The starting design is a 77-residue minibinder that sets a strand and two helices against the strands and loops of its target, bacterial acetone carboxylase subunit gamma.

Target: MNIPGEDRTQCDVCSSLSESEYGYSKYGWPDHDVDLPDAAGSLVMVKDLKPLSERKLQLWRCPGCGAWFLYTTDYEYLTNGTEDEQFLTRLSEEEAAEYLNRPEAP

Starting design: GIFRFPDGYEYEFTEAEVDFIDYAAYFAVKNGMTEDEVRDYVRSVIKDSEIAAIFFIAVMPVVEKMRRRLYYAALKQ

Co-folded model of the target and the binder:
Amino acid sequence: MNIPGEDRTQCDVCSSLSESEYGYSKYGWPDHDVDLPDAAGSLVMVKDLKPLSERKLQLWRCPGCGAWFLYTTDYEYLTNGTEDEQFLTRLSEEEAAEYLNRPEAP
Amino acid sequence: GIFRFPDGYEYEFTEAEVDFIDYAAYFAVKNGMTEDEVRDYVRSVIKDSEIAAIFFIAVMPVVEKMRRRLYYAALKQ
């Protein structure tokens, strides 16, 4: 039986995710997009720490092994769109507990 | 944050101004505001017409981003 958050190399859902993953997109330049690995799409949002913002700060969890991840986004303004970054960071149980204890922002 | 225009002009927003832009976009989406209503809202808060235009242009991409996200979230249900 796997201990949640401690056996990333054996999880059939999230083992392909590194300690940190990066995504990038820019309006008007789709050939330069860098997606997060497909496995990121299998993670489940547990807590939305900034629900009113398009600059996201969210706590995600792997449904296979219980590993915790932090999903954050940022962007800069362009005339007809944005230039966006995505960050996905694997968390320790202690780090995840800190986010779980935060109140959600309005 | 910085708004970059195609002609190379950049306008630098303070943190408070970025917060206003993000909130204004949220408010616009929550209330189903048209582009004209968003423009009028921004002009009601920012009296300098050139500055209000810059803020309006920054708000609308965020409105579109939020609307697109909500649209695709609804399709998954």

The binder's first strand forms backbone hydrogen bonds with target E76 and Y77, while binder F3, F13, I21, A58 and V62 surround the Y77 ring. Binder D22, on helix 1, pairs with target R55, and K65 and R69, on helix 3, pair with target D84 and E54. All structures and effects on binding here come from computation, not measurement.

## K65W

Can tryptophan stand in for the lysine at binder position 65?

Prediction: K65W binds more weakly. The lysine lies against target E54 and Y75, hydrogen-bonds to T82 and forms a salt bridge with D84. The variant cannot be placed reliably, but losing that charge pair is a plausible cause.

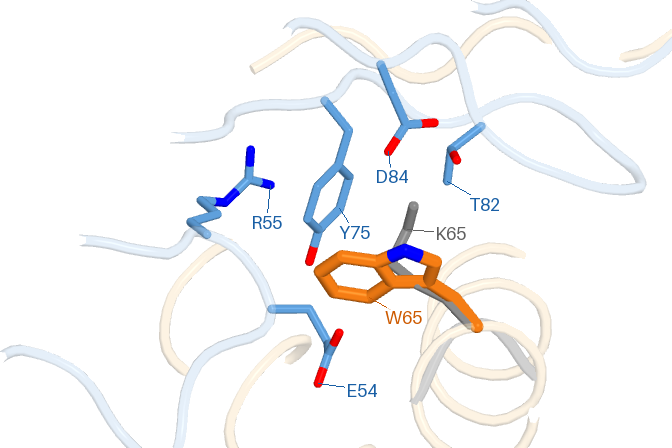
K65W overlaid on the earlier pose, with the old side chain gray, the new one orange and target E54, R55, Y75, T82 and D84 blue. Dashes in these pictures mark polar contacts in a single prediction; some don't hold up in repeat predictions, and the text doesn't count them.

## R69A

What happens when binder R69 is trimmed to alanine?

Prediction: Binding is weaker. The arginine sits near the like-charged target K56 but forms a salt bridge with E54. The variant's pose is uncertain, so we can only infer that the attraction outweighs the repulsion.

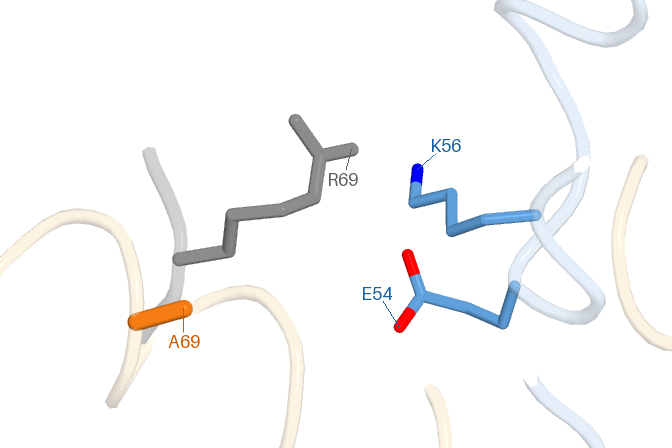
R69A beside target E54 and K56.

## V18R

How does arginine fare in place of V18 on binder helix 1?

Prediction: V18R binds more tightly and becomes the working design. Valine only grazes target R55 and Y77. Arginine reaches D74 for a salt bridge and hydrogen-bonds to Y77 and the Y75 backbone. It also lies against the positive R55, but binder E15 and D19 now pair with that residue, which may offset the repulsion.

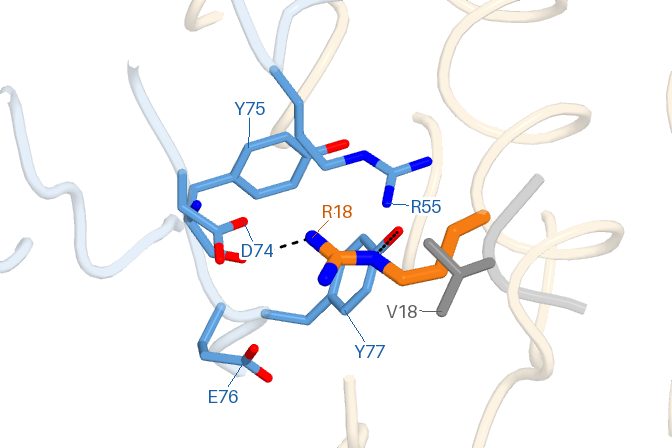
V18R with target R55, D74, Y75 and Y77.

## R18P

Suppose that new arginine becomes proline?

Prediction: The variant binds far more weakly, and no dependable pose emerges. Proline cannot reproduce the arginine's bonds to target D74, Y75 and Y77, and, lacking a backbone NH, it may also disturb the helix.

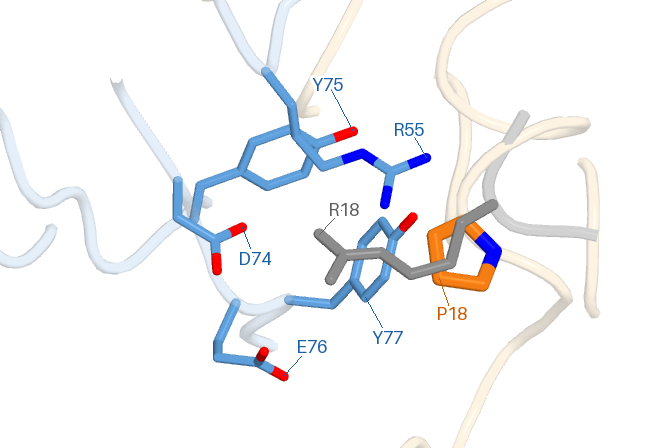
R18P overlaid on the earlier pose, near target R55, D74, Y75 and Y77.

## R18W

And tryptophan at the same position?

Prediction: R18W also binds much more weakly, with its placement unresolved. Taken with valine and proline, this suggests that arginine's charge and hydrogen bonding matter more here than bulk.

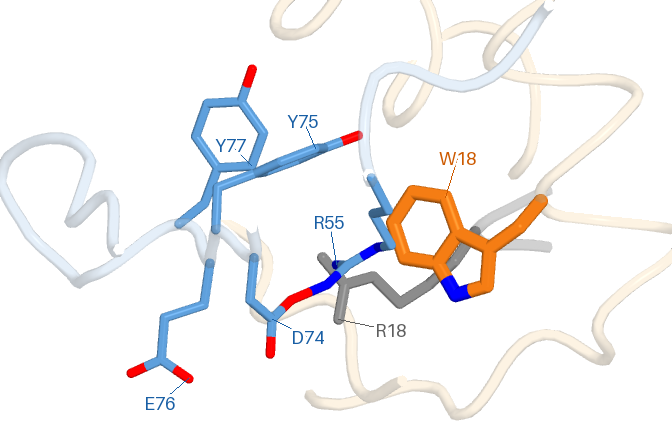
R18W with target R55, D74, Y75 and Y77.

## K30M

Does K30M, further along binder helix 1, make a difference?

Prediction: Binding is about the same, and K30 stays. Neither lysine nor methionine keeps in contact with the target.

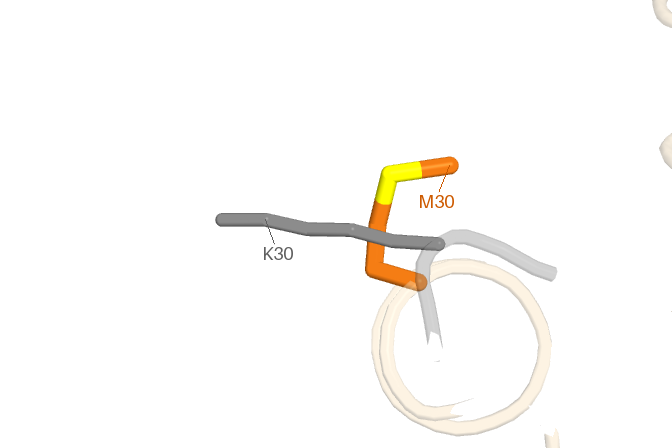
K30M, with no target residue close enough to show.

## K65L

What about leucine at binder position 65?

Prediction: K65L binds far more weakly. In the working design, the lysine bridges target E54 and D84 while resting against Y75 and T82. Leucine yields no trustworthy pose, but like tryptophan it is uncharged, which points to a need for positive charge here.

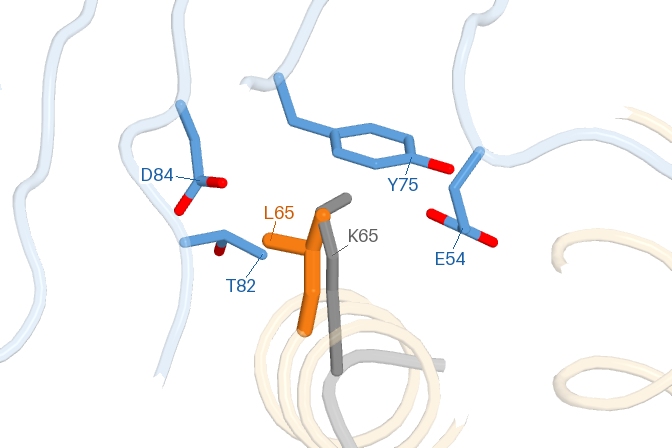
K65L among target E54, Y75, T82 and D84.

## D22M

How does the interface respond to methionine in place of binder D22?

Prediction: Binding weakens sharply. Aspartate hydrogen-bonds to target S53 and Y75 and pairs with R55. Where the variant sits is unclear, but a nonpolar side chain probably cannot sustain this network.

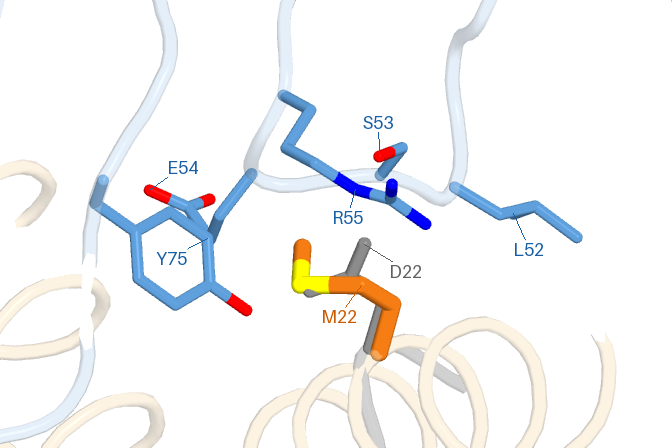
D22M overlaid on the earlier pose, near target S53, E54, R55 and Y75.

## D22E

What if D22 becomes glutamate, one carbon longer?

Prediction: D22E binds more tightly and is carried forward. Glutamate keeps the hydrogen bonds to target S53 and Y75 and adds one to the E54 backbone. Its extra reach may explain the gain, although this pose lacks the salt bridges from binder position 22 to target R55 and from binder K65 to target E54.

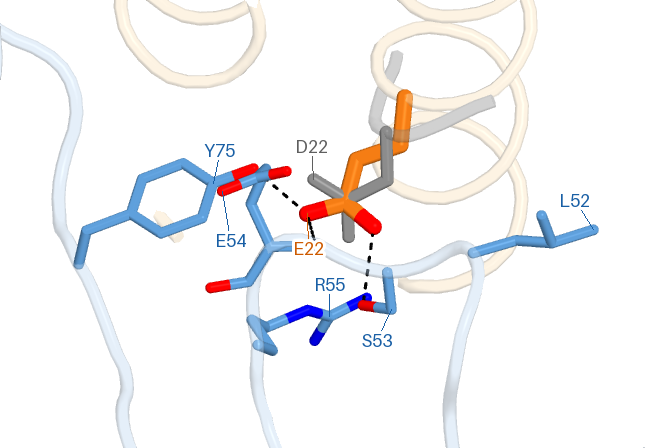
D22E with target S53, E54, R55 and Y75.

## P61I

What follows from exchanging P61, in binder helix 3, for isoleucine?

Prediction: The variant binds more tightly, so P61I joins the working design. Proline touches target G81, whereas isoleucine rests against Y77. Binder I2 and R4 also pick up backbone hydrogen bonds with Y77, while R18 and E22 lose some packing. Better burial of the tyrosine or a more regular helix could account for the result.

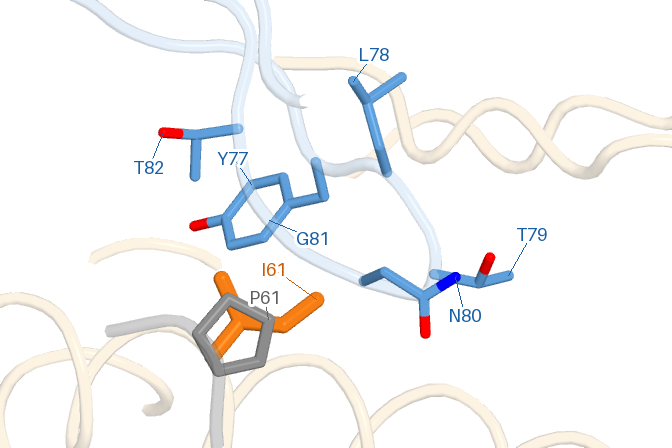
P61I beside the target stretch from Y77 to T82.

## I2R

What does arginine do in place of I2, on the binder's first strand?

Prediction: Binding is essentially unchanged, so I2 remains. Arginine preserves the backbone hydrogen bonds and adds a salt bridge to target E76. Such a pair may gain little if water already solvates both charges well.

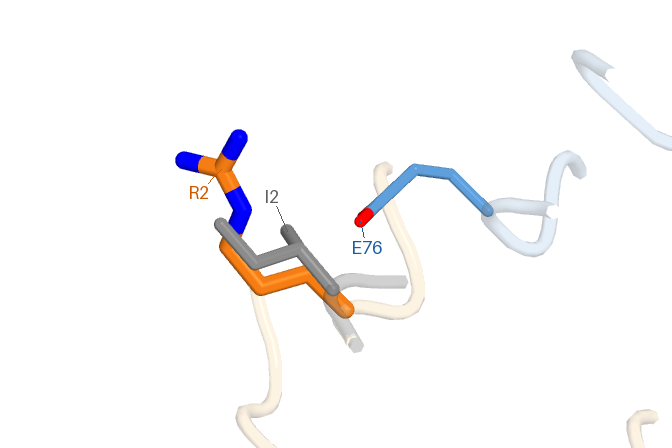
I2R next to target E76.

## A58F

Binder A58 touches target Y77, so how does phenylalanine fare there?

Prediction: A58F binds much more weakly. The new ring still meets Y77, and some contacts appear elsewhere, but binder R4 loses its backbone hydrogen bond to target Y77 and its salt bridge to E83. The added bulk may push the paired strands apart.

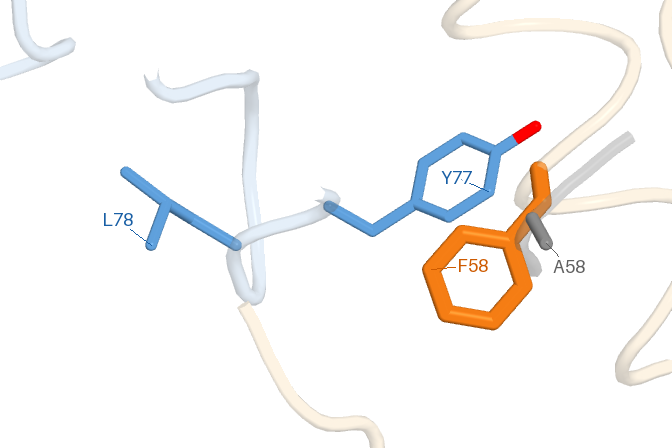
A58F with target Y77 and L78.

## I51L

Does it matter if binder I51 becomes its isomer, leucine?

Prediction: I51L leaves binding much as it was and is not kept. Neither side chain has a lasting partner on the target.

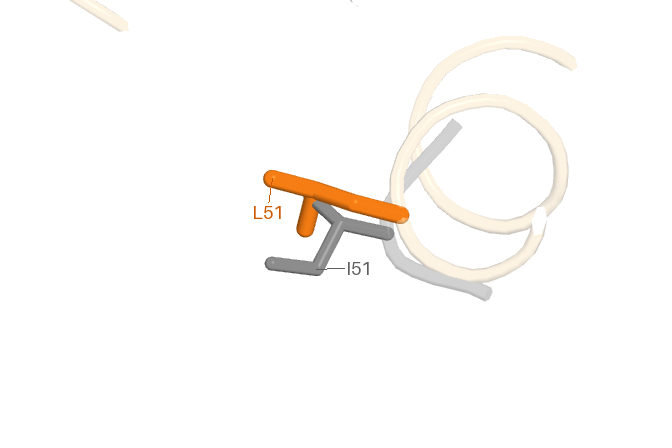
I51L, with no target residue within drawing range.

## E22Y

Can tyrosine take over from binder E22?

Prediction: E22Y binds far more weakly. In the working design, glutamate hydrogen-bonds to target S53, Y75 and the E54 backbone, and now pairs with R55 too. Tyrosine gives no convincing pose; together with methionine, it suggests that this site prefers a carboxylate.

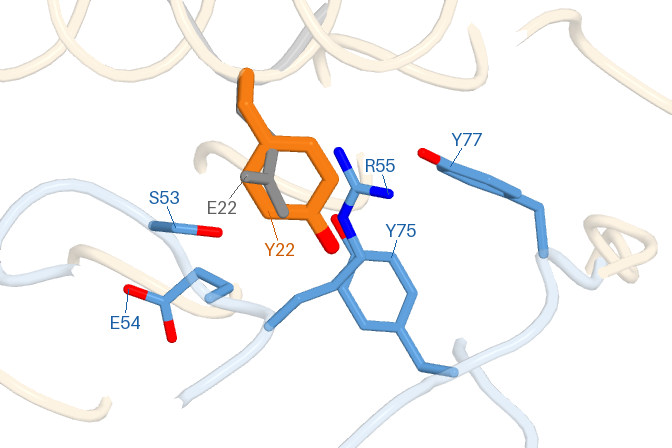
E22Y overlaid on the earlier pose, near target S53, E54, R55 and Y75.

## R4I

What comes of replacing binder R4 with isoleucine?

Prediction: Binding holds roughly level, and R4 is retained. Arginine contacts target E76, Y77 and E83, while isoleucine merely brushes T79, and binder I2 loses its hydrogen bonds as well. New contacts from binder R18, I61 and V62 may compensate. Yet A58F shows similar shifts with a very different outcome, so these contacts alone do not explain either result.

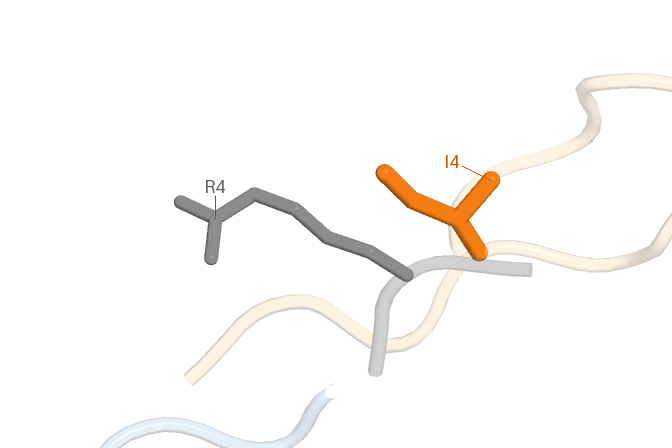
R4I, with the old binder overlaid on the new pose and no target residue near enough to show.

## E15K

What does reversing the charge of binder E15 do?

Prediction: E15K binds much more weakly. Glutamate pairs with target R55, whereas lysine finds no stable partner. Binder D19 also loses R55, and R18 lets go of target D74 and the Y75 backbone, suggesting that these charges work as a network.

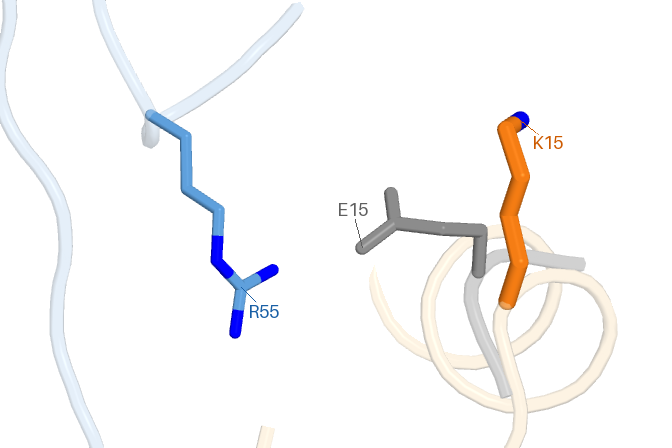
E15K with target R55.

## M66I

How does a branched isoleucine compare with binder M66?

Prediction: The two bind about equally, and M66 stays. Both lie against target E54, and added packing between binder E22 and that residue brings no evident benefit.

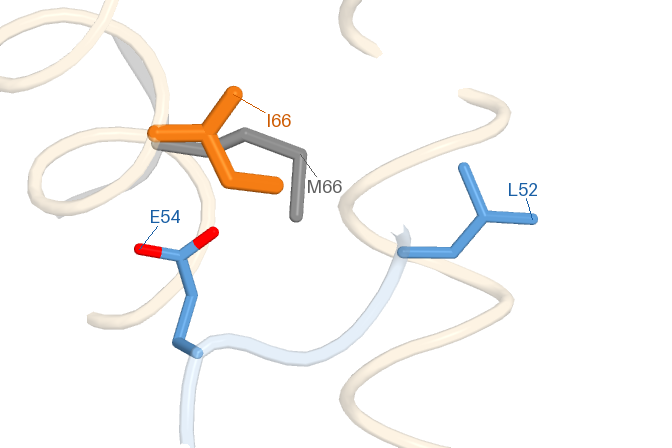
M66I near target L52 and E54.

## What the target favors

The best design combines V18R, D22E and P61I. It is predicted to bind far more tightly than the start, with a confidently modelled interface.

Final design: GIFRFPDGYEYEFTEAERDFIEYAAYFAVKNGMTEDEVRDYVRSVIKDSEIAAIFFIAVMIVVEKMRRRLYYAALKQ

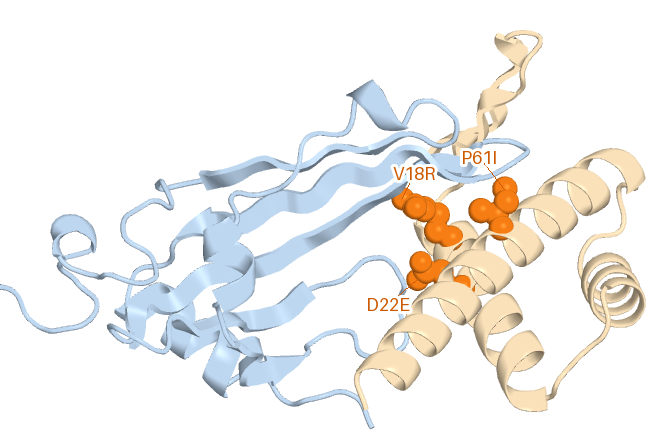
The final complex, with the target pale blue, the binder pale orange and the side chains of V18R, D22E and P61I as orange spheres.

The predictions favor a hydrophobic cradle for target Y77, built from binder F3, F13, a small A58 and an aliphatic I61. On helix 1 they favor arginine at 18 to reach target D74, acidic residues at 15 and 19 beside target R55, and a carboxylate at 22, preferably glutamate, for target S53, Y75 and the E54 backbone. On helix 3 they favor positive side chains at 65 and 69, facing target D84 and E54.

Binder positions 2, 4, 30, 51 and 66 tolerate the mutations tried. The changes to avoid, according to the predictions, are a large ring at 58, a positive charge at 15, and uncharged replacements at 18, 22, 65 or 69.